How do you bind a surface where positive and negative charges sit side by side? That is the problem posed by our target, a polymerase nucleotidyl transferase domain-containing protein from Actinomycetes. Its helices present arginines and glutamates, so a charge that attracts one may repel its neighbour, while nearby loops offer prolines, a methionine and polar backbone. Our binder is an antibody Fv. All the structures and effects here come from computation, not from experiment.

Here is the target: MSSTYSKRALERVRKHRKEIGDVLAKYGASNPRLFGSVAQGTARPGSDVDILLDLSDGGPGSRLSRLSGIRLELEELLQMPVDVAYDGLLKHGVSASARTQVIAL

And here is the starting design: VH: QVQLVQSGAEVKKPGSSVKVSCKASGYDFDWSAISWVRQAPGQGLEYLGIIGLQYDLINYNEKFKGRVTITADKSTSTAYMELSSLRSEDTAVYYCARVFPRRPSLVSGINVWGQGTMVTVSS VL: DVVMTQSPLSLPVTLGQPASISCRSSQSLLDSRGDTNLYWFQQRPGQSPRRLIYKASNRASGVPDRFSGSGSGTDFTLKISRVEAEDVGVYYCMQAIQLPLTFGQGTKLEIK

Numbering runs sequentially along each chain, with no antibody scheme. At the outset, heavy-chain D28 and D30 form salt bridges with target R12 and R8, respectively, and heavy-chain W31 and F100 both lean on target M80. Light-chain R33, D35 and R51 meet the charges around target R71, E75 and E76. We compare each mutant with the reference, meaning the best design so far, beginning with this one.

We start with heavy-chain D30Q/R98K plus light-chain D35Q. Basically, these edits push predicted binding sharply downward. In the reference, the two aspartates pair with target R8 and R71, and heavy-chain R98 rests against target Q79. Glutamine can hydrogen-bond but has no charge, so lost salt bridges are a plausible cause, although the mutant cannot be placed reliably enough to check.

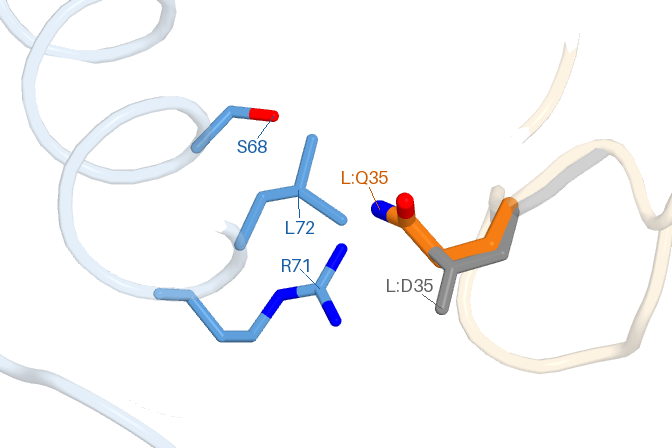
Light-chain D35Q, overlaid on the reference pose near target S68, R71 and L72, with the old side chain gray, the new one orange and target residues blue. Only one of the repeated predictions is pictured each time, with dashes for its possible hydrogen bonds; the description keeps to bonds found in a majority of the models.

Assuming the binder acquires heavy-chain Q54I/Y55F/F100T, the complex is predicted to be about as stable as before. I54 settles against target Y5, which glutamine only grazed, and F55 holds target P45 and G46 without a hydroxyl. T100 gives up the ring's broad contact with target E75, M80 and P81 but hydrogen-bonds to Q79, while heavy-chain R102 pairs with target E75. Gains and losses may cancel.

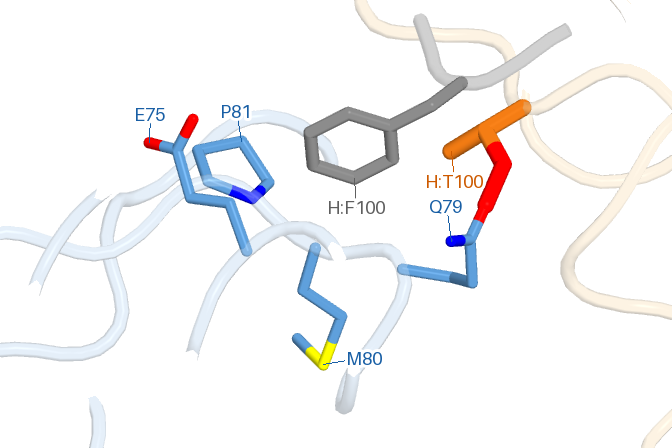
Heavy-chain F100T beside target E75, Q79, M80 and P81.

Heavy-chain Q54V/F100H with light-chain R33K is roughly neutral for modelled binding. V54 hardly reaches the target. H100 covers less surface than phenylalanine, but its polar ring hydrogen-bonds to the backbone of target Q79 and M80. Light-chain K33 keeps the salt bridges to target D48 and E75, losing arginine's hydrogen bond to the V82 backbone.

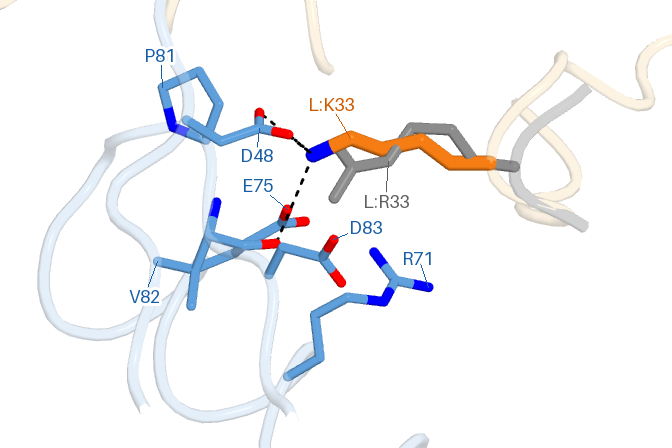
Light-chain R33K among target D48, R71, E75 and V82.

Note that heavy-chain R102S/N111Y with light-chain D35A is expected to weaken the complex. Heavy-chain R102 only brushes target P81 in the reference, but heavy-chain N111 hydrogen-bonds to target Q79, and alanine cannot replace the light-chain salt bridge to target R71. Either loss could matter; no trustworthy pose emerges to tell us.

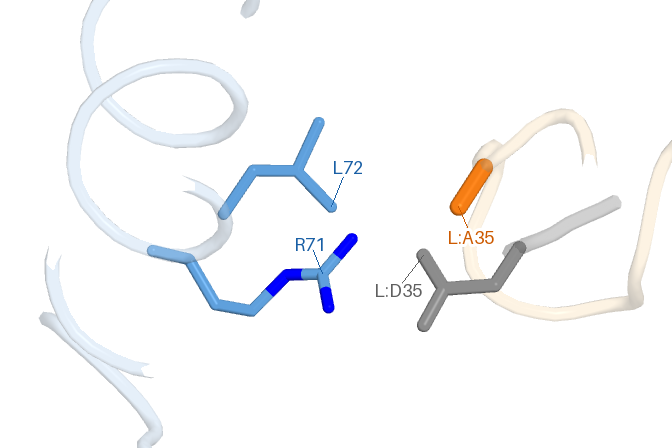
Light-chain D35A near target R71 and L72.

In silico, heavy-chain W31V/Y55L/F100M should leave affinity about where it is. V31 still touches target Y5, R8 and M80 but loses A9; L55 keeps target P45 but loses G46; M100 lies along target Q79, M80 and P81. Elsewhere, heavy-chain R98 bonds to the target Q79 backbone and heavy-chain P101 picks up target G46. In this setting, nonaromatic hydrophobic side chains appear able to stand in for the rings.

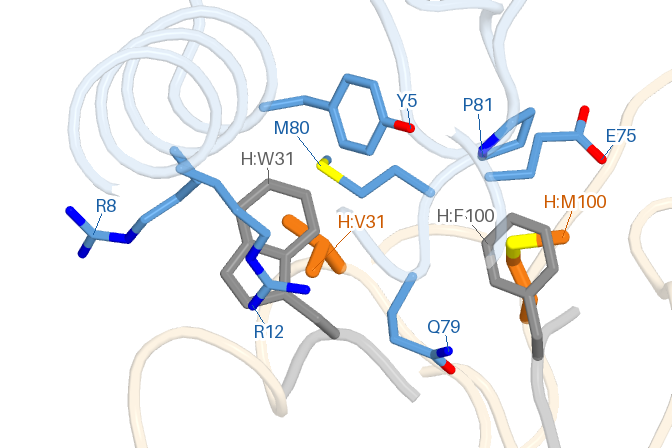
Heavy-chain W31V/F100M with target Y5, R8, Q79, M80 and P81.

With heavy-chain R98T/F100L applied, predicted binding is greatly reduced. Both original residues lie against target Q79, and the mutant has no dependable pose. Since threonine, histidine and methionine have been tolerated at heavy-chain position 100, we might suspect the shortening of R98, but the edits are not separated.

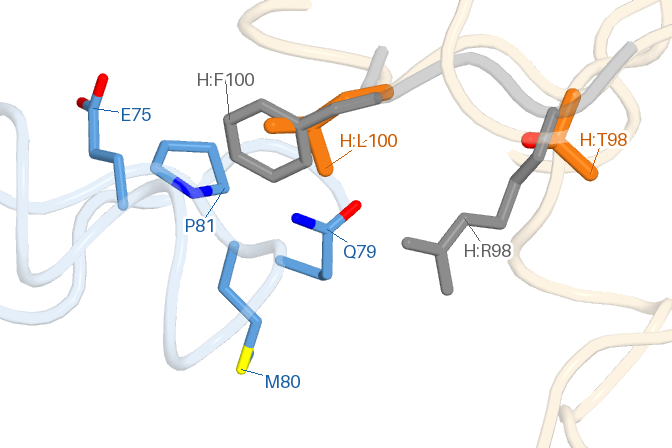
Heavy-chain R98T/F100L beside target E75, Q79, M80 and P81.

Now take heavy-chain F100Y with light-chain R33H/D35S. Basically, this sends computed binding steeply downward. The original light-chain pair complements the target, arginine facing D48 and E75 and aspartate facing R71. A mostly neutral histidine and a serine would erase that match. This is an inference, because the new geometry is uncertain and the tyrosine could also contribute.

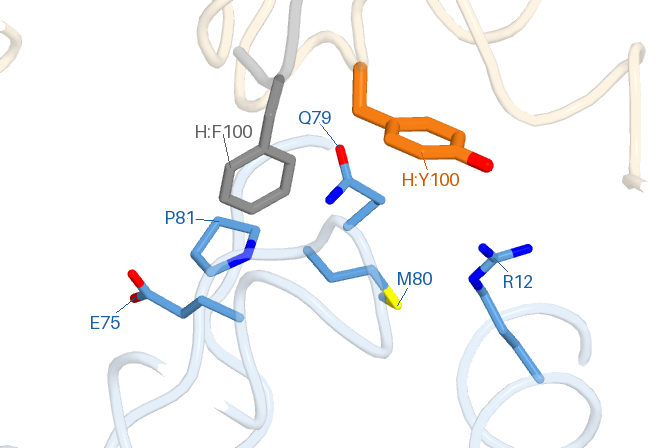
Heavy-chain F100Y with target R12, E75, Q79, M80 and P81.

Assuming we introduce heavy-chain R98K and light-chain R33K, the modelled complex stays about as stable as before. Heavy-chain K98 hydrogen-bonds to target Q79. Light-chain K33 holds target D48 but releases E75, which heavy-chain R102 takes up. Preserving the positive charges seems sufficient here, which shifts suspicion in our first mutant toward the aspartates. Our reference is still the starting design.

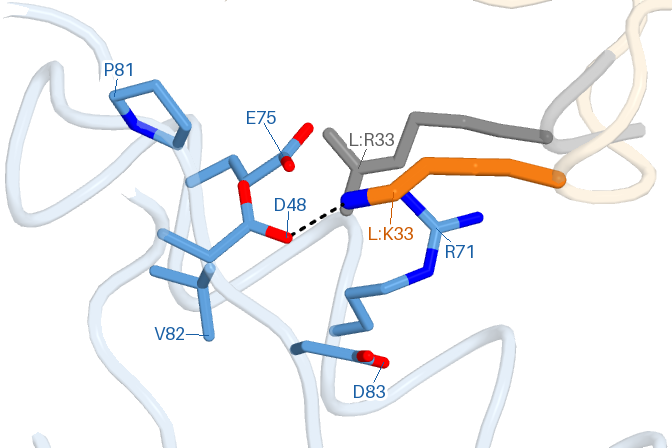
Light-chain R33K with target D48, R71, E75, P81, V82 and D83.

Heavy-chain Q54L/P101L/R102A is strongly favorable for predicted binding, and becomes the reference. Where glutamine skimmed the surface, L54 in CDR-H2 packs against target Y5 and P45, whose rings suit a nonpolar partner. In CDR-H3, L101 has no lasting contact and A102 just grazes target P81. The salt bridge to target D48 passes from light-chain R33 to heavy-chain R103. Better packing is a tempting explanation, but removing a proline and an arginine may also reshape the loop.

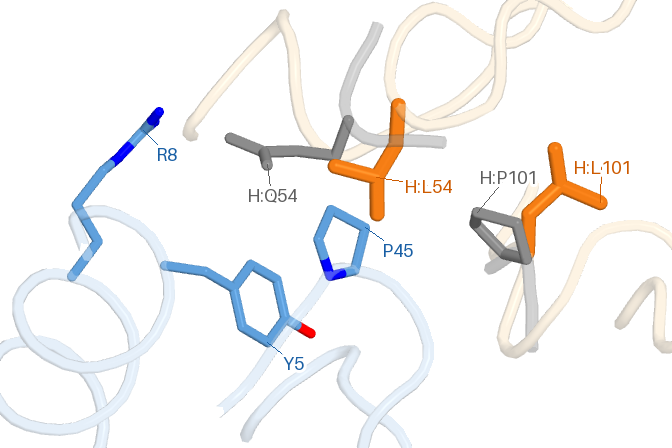
Heavy-chain Q54L/P101L with target Y5, R8 and P45.

Notice that heavy-chain F100N/A102F with light-chain Y54H is expected to loosen this complex. N100 hydrogen-bonds to the target E75 backbone but no longer covers M80, and F102 finds no steady partner. Light-chain position 54 moves from target E76 to L72. The heavy chain also loses its D30 salt bridge and L54's contact with target P45, and new contacts around target Q79 and M80 apparently do not compensate.

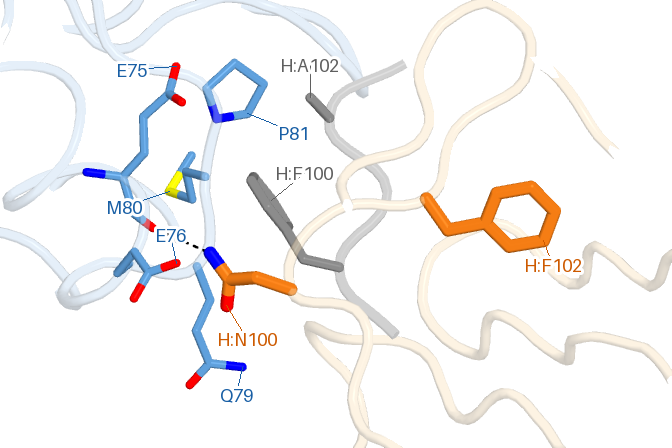
Heavy-chain F100N/A102F near target E75, E76, Q79, M80 and P81.

In silico, heavy-chain F100W/S105N/N111D should raise affinity, so we carry it forward. In the outgoing reference, F100 covers target Q79 and M80; the larger indole extends to E75 and P81. Position 105 stays out of steady contact, D111 loses asparagine's hydrogen bond to target Q79, and heavy-chain D28 and R103 lose salt bridges to target R12 and D48. Tryptophan's reach is therefore the likeliest benefit, though it is not tested alone.

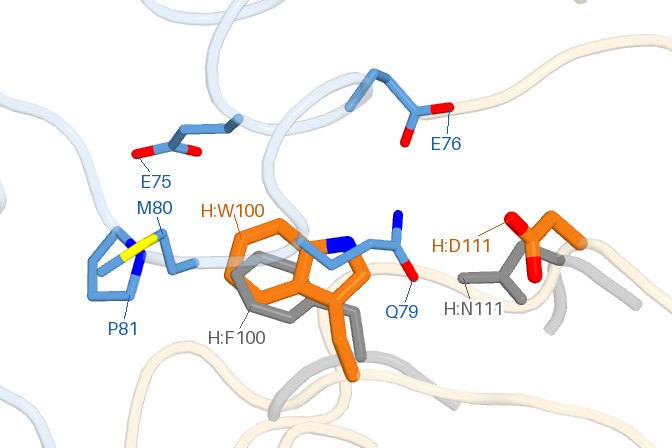
Heavy-chain F100W/N111D beside target E75, E76, Q79, M80 and P81.

With heavy-chain W31G/Y55L and light-chain D35E applied, binding is predicted to fall a long way. By now heavy-chain W31 spans target Y5, R8, A9, R12 and M80 and hydrogen-bonds to the Q79 backbone. Glycine leaves no side chain to fill that space. Glutamate keeps the light-chain charge, but its extra length may fit poorly between target R71 and E75. Without a credible pose, both remain guesses.

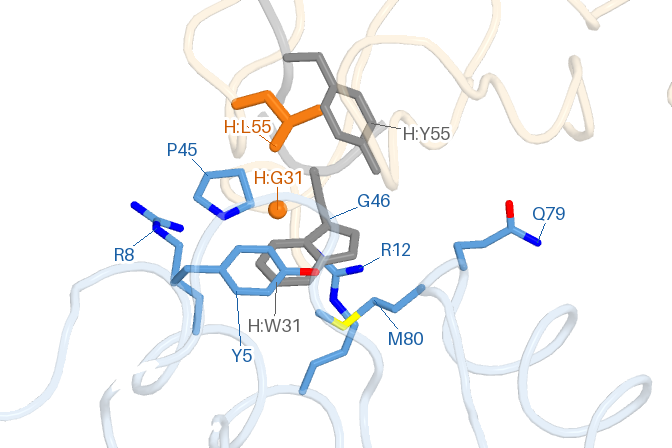
Heavy-chain W31G/Y55L with target Y5, R8, R12, P45, G46 and M80.

Basically, heavy-chain A102Y/D111S with light-chain N58Y moves predicted binding almost nowhere. Both tyrosines turn glancing contacts into real ones: heavy-chain Y102 hydrogen-bonds to target E75 and rests on P81, and light-chain Y58 covers target L72 and E73. Heavy-chain S111 remains marginal. Heavy-chain W100 loses target E75, but the contacts do not really explain why so much extra touching brings no benefit. We keep the reference.

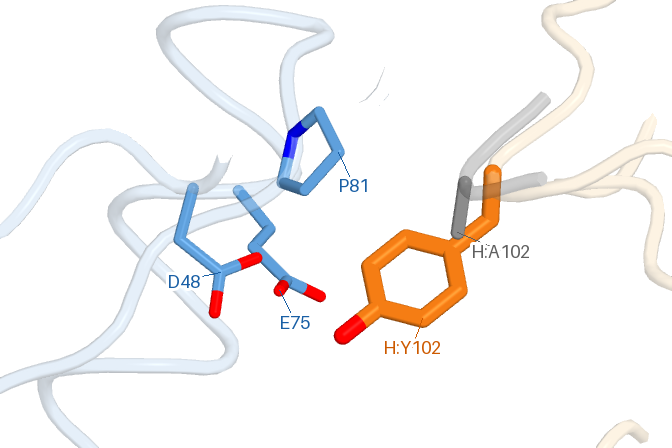
Heavy-chain A102Y near target D48, E75 and P81.

Assuming the binder takes on heavy-chain D28I/Y55P/R98H, the computed complex will be far less stable. Isoleucine forfeits the salt bridge that D28 now makes with target R8, proline leaves target P45 and G46, and histidine scarcely reaches target Q79. The binder shifts, and heavy-chain W31 and L54 lose packing against the helix carrying target Y5, R8 and A9. The damage seems to spread beyond the edited positions.

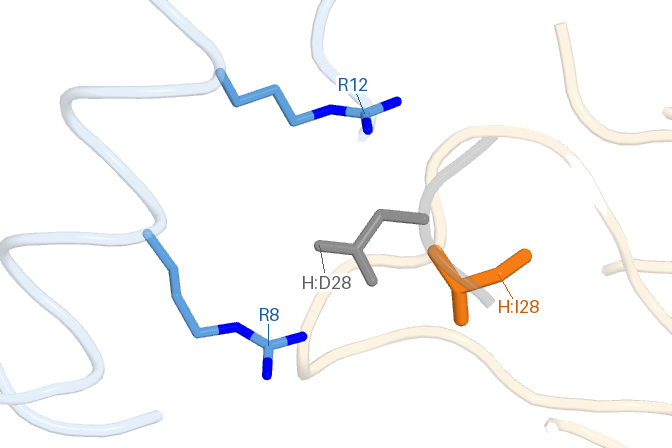
Heavy-chain D28I with target R8 and R12.

Heavy-chain A33L/Y55A is favorable for modelled binding, and gives us a new reference. Position 33 has no steady target contact before or after, and A55 surrenders most of tyrosine's packing. However, heavy-chain L101 now covers target P45 and G46, and heavy-chain R98 hydrogen-bonds to target Q79, although heavy-chain L54 and W100 let go of target P45 and P81, respectively. Perhaps removing the ring makes room for CDR-H3, or perhaps L33 adjusts the loops from within.

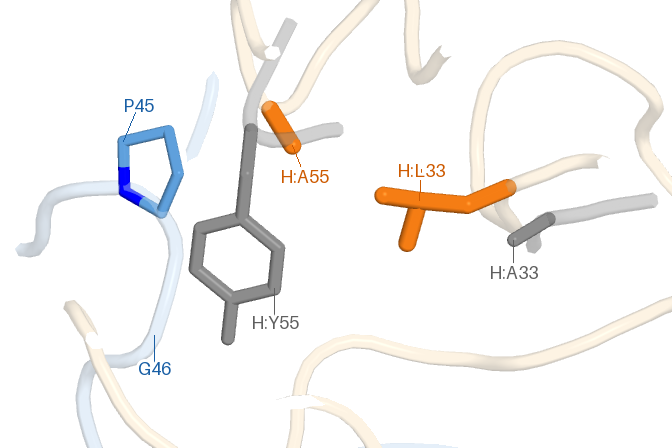
Heavy-chain A33L/Y55A near target P45 and G46.

Note that heavy-chain W31P/D111E with light-chain N58H is expected to weaken the complex considerably. P31 retains target Y5 and M80 but loses R8, A9, R12 and the bond to the Q79 backbone. E111 gains packing on target Q79, light-chain H58 stays peripheral, and light-chain K55 loses its salt bridge to target E75. The small, rigid proline is the natural suspect.

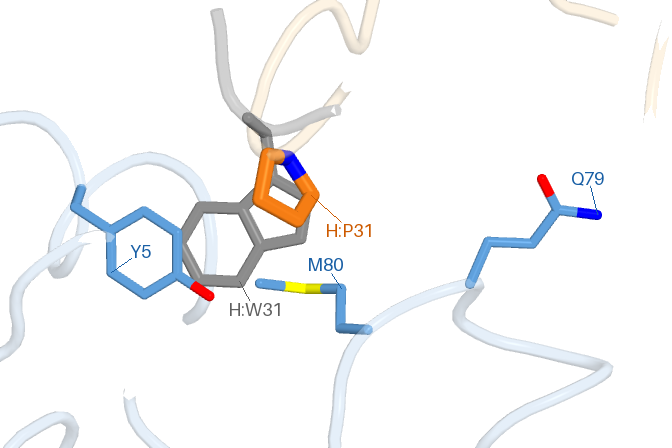
Heavy-chain W31P near target Y5, Q79 and M80, with the old binder overlaid on the new pose.

In silico, heavy-chain R103L with light-chain R33Q/D35W should lower affinity severely. Heavy-chain R103 merely brushes target G46 in the reference, whereas the light-chain pair bridges to target D48, E75 and R71. The edits remove those charges and put a bulky ring in place of a short acid. That probably explains the drop, though we have no reliable structure of the mutant complex.

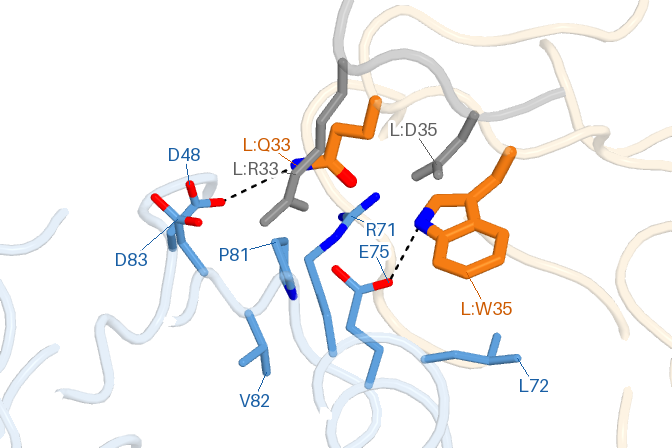
Light-chain R33Q/D35W among target D48, R71, L72, E75 and V82.

With heavy-chain W31F/W100F applied, computed binding is much reduced. F31 touches the same target residues as tryptophan but lacks the indole NH, and the hydrogen bond to the target Q79 backbone disappears. F100 keeps target Q79 and M80 but loses E75. Aromatic character alone seems insufficient here. Since valine and methionine were tolerated at these positions in the starting design, the preference for tryptophan probably depends on the surrounding loops.

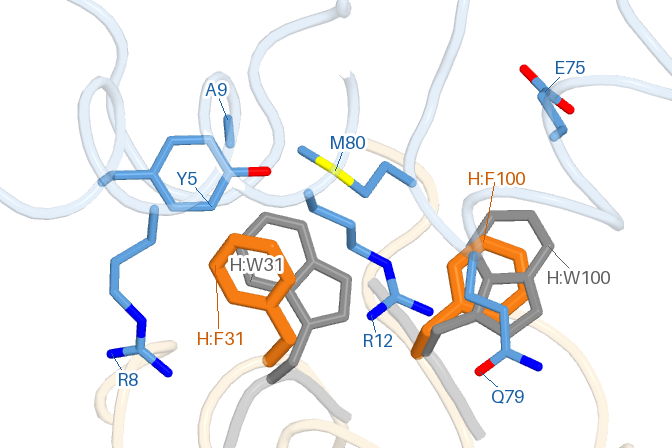
Heavy-chain W31F/W100F with target Y5, R8, A9, R12, E75, Q79 and M80.

So the best design overall carries heavy-chain A33L/Q54L/Y55A/F100W/P101L/R102A/S105N/N111D and an unchanged light chain. It is predicted to bind far better than the start, with a confidently modelled interface.

Here is its sequence: VH: QVQLVQSGAEVKKPGSSVKVSCKASGYDFDWSLISWVRQAPGQGLEYLGIIGLLADLINYNEKFKGRVTITADKSTSTAYMELSSLRSEDTAVYYCARVWLARPNLVSGIDVWGQGTMVTVSS VL: DVVMTQSPLSLPVTLGQPASISCRSSQSLLDSRGDTNLYWFQQRPGQSPRRLIYKASNRASGVPDRFSGSGSGTDFTLKISRVEAEDVGVYYCMQAIQLPLTFGQGTKLEIK

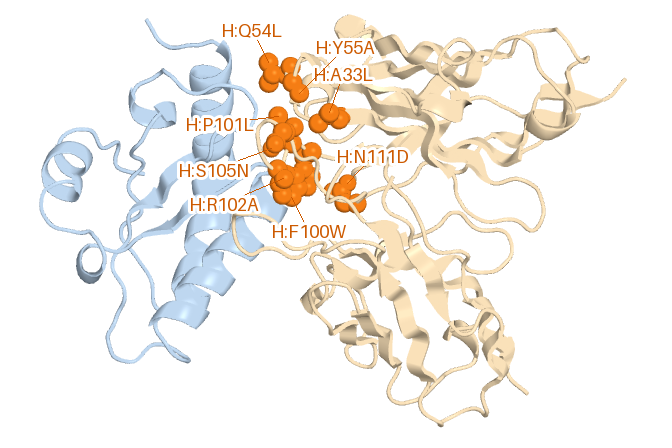
The whole final complex, with the target pale blue, the binder pale orange and side chains that differ from the start as orange spheres.

What, then, does this target want? The predictions favor a hydrophobic centre on the heavy chain. W31 lies across the target helix from Y5 to R12 and bonds to the Q79 backbone, while W100 covers target E75, Q79 and M80. Leucines at heavy-chain 54 and 101 meet target Y5 and the P45–G46 loop, accompanied by a small residue at heavy-chain 55 and leucine at 33. Heavy-chain 98 is best kept long and basic, within reach of target Q79.

Around that centre, they favor matched charges: heavy-chain D30 for target R8, a basic residue at light-chain 33 for target D48 and E75, light-chain D35 for target R71, and light-chain R51 and K55 for target E76 and E75. Every mutant that replaces light-chain D35 fares worse, though always alongside other edits. The predictions argue against neutralizing the light-chain pair at 33 and 35, putting glycine or proline at heavy-chain 31, or trading both tryptophans for phenylalanine, and they show no clear reward for simply adding rings at the edge.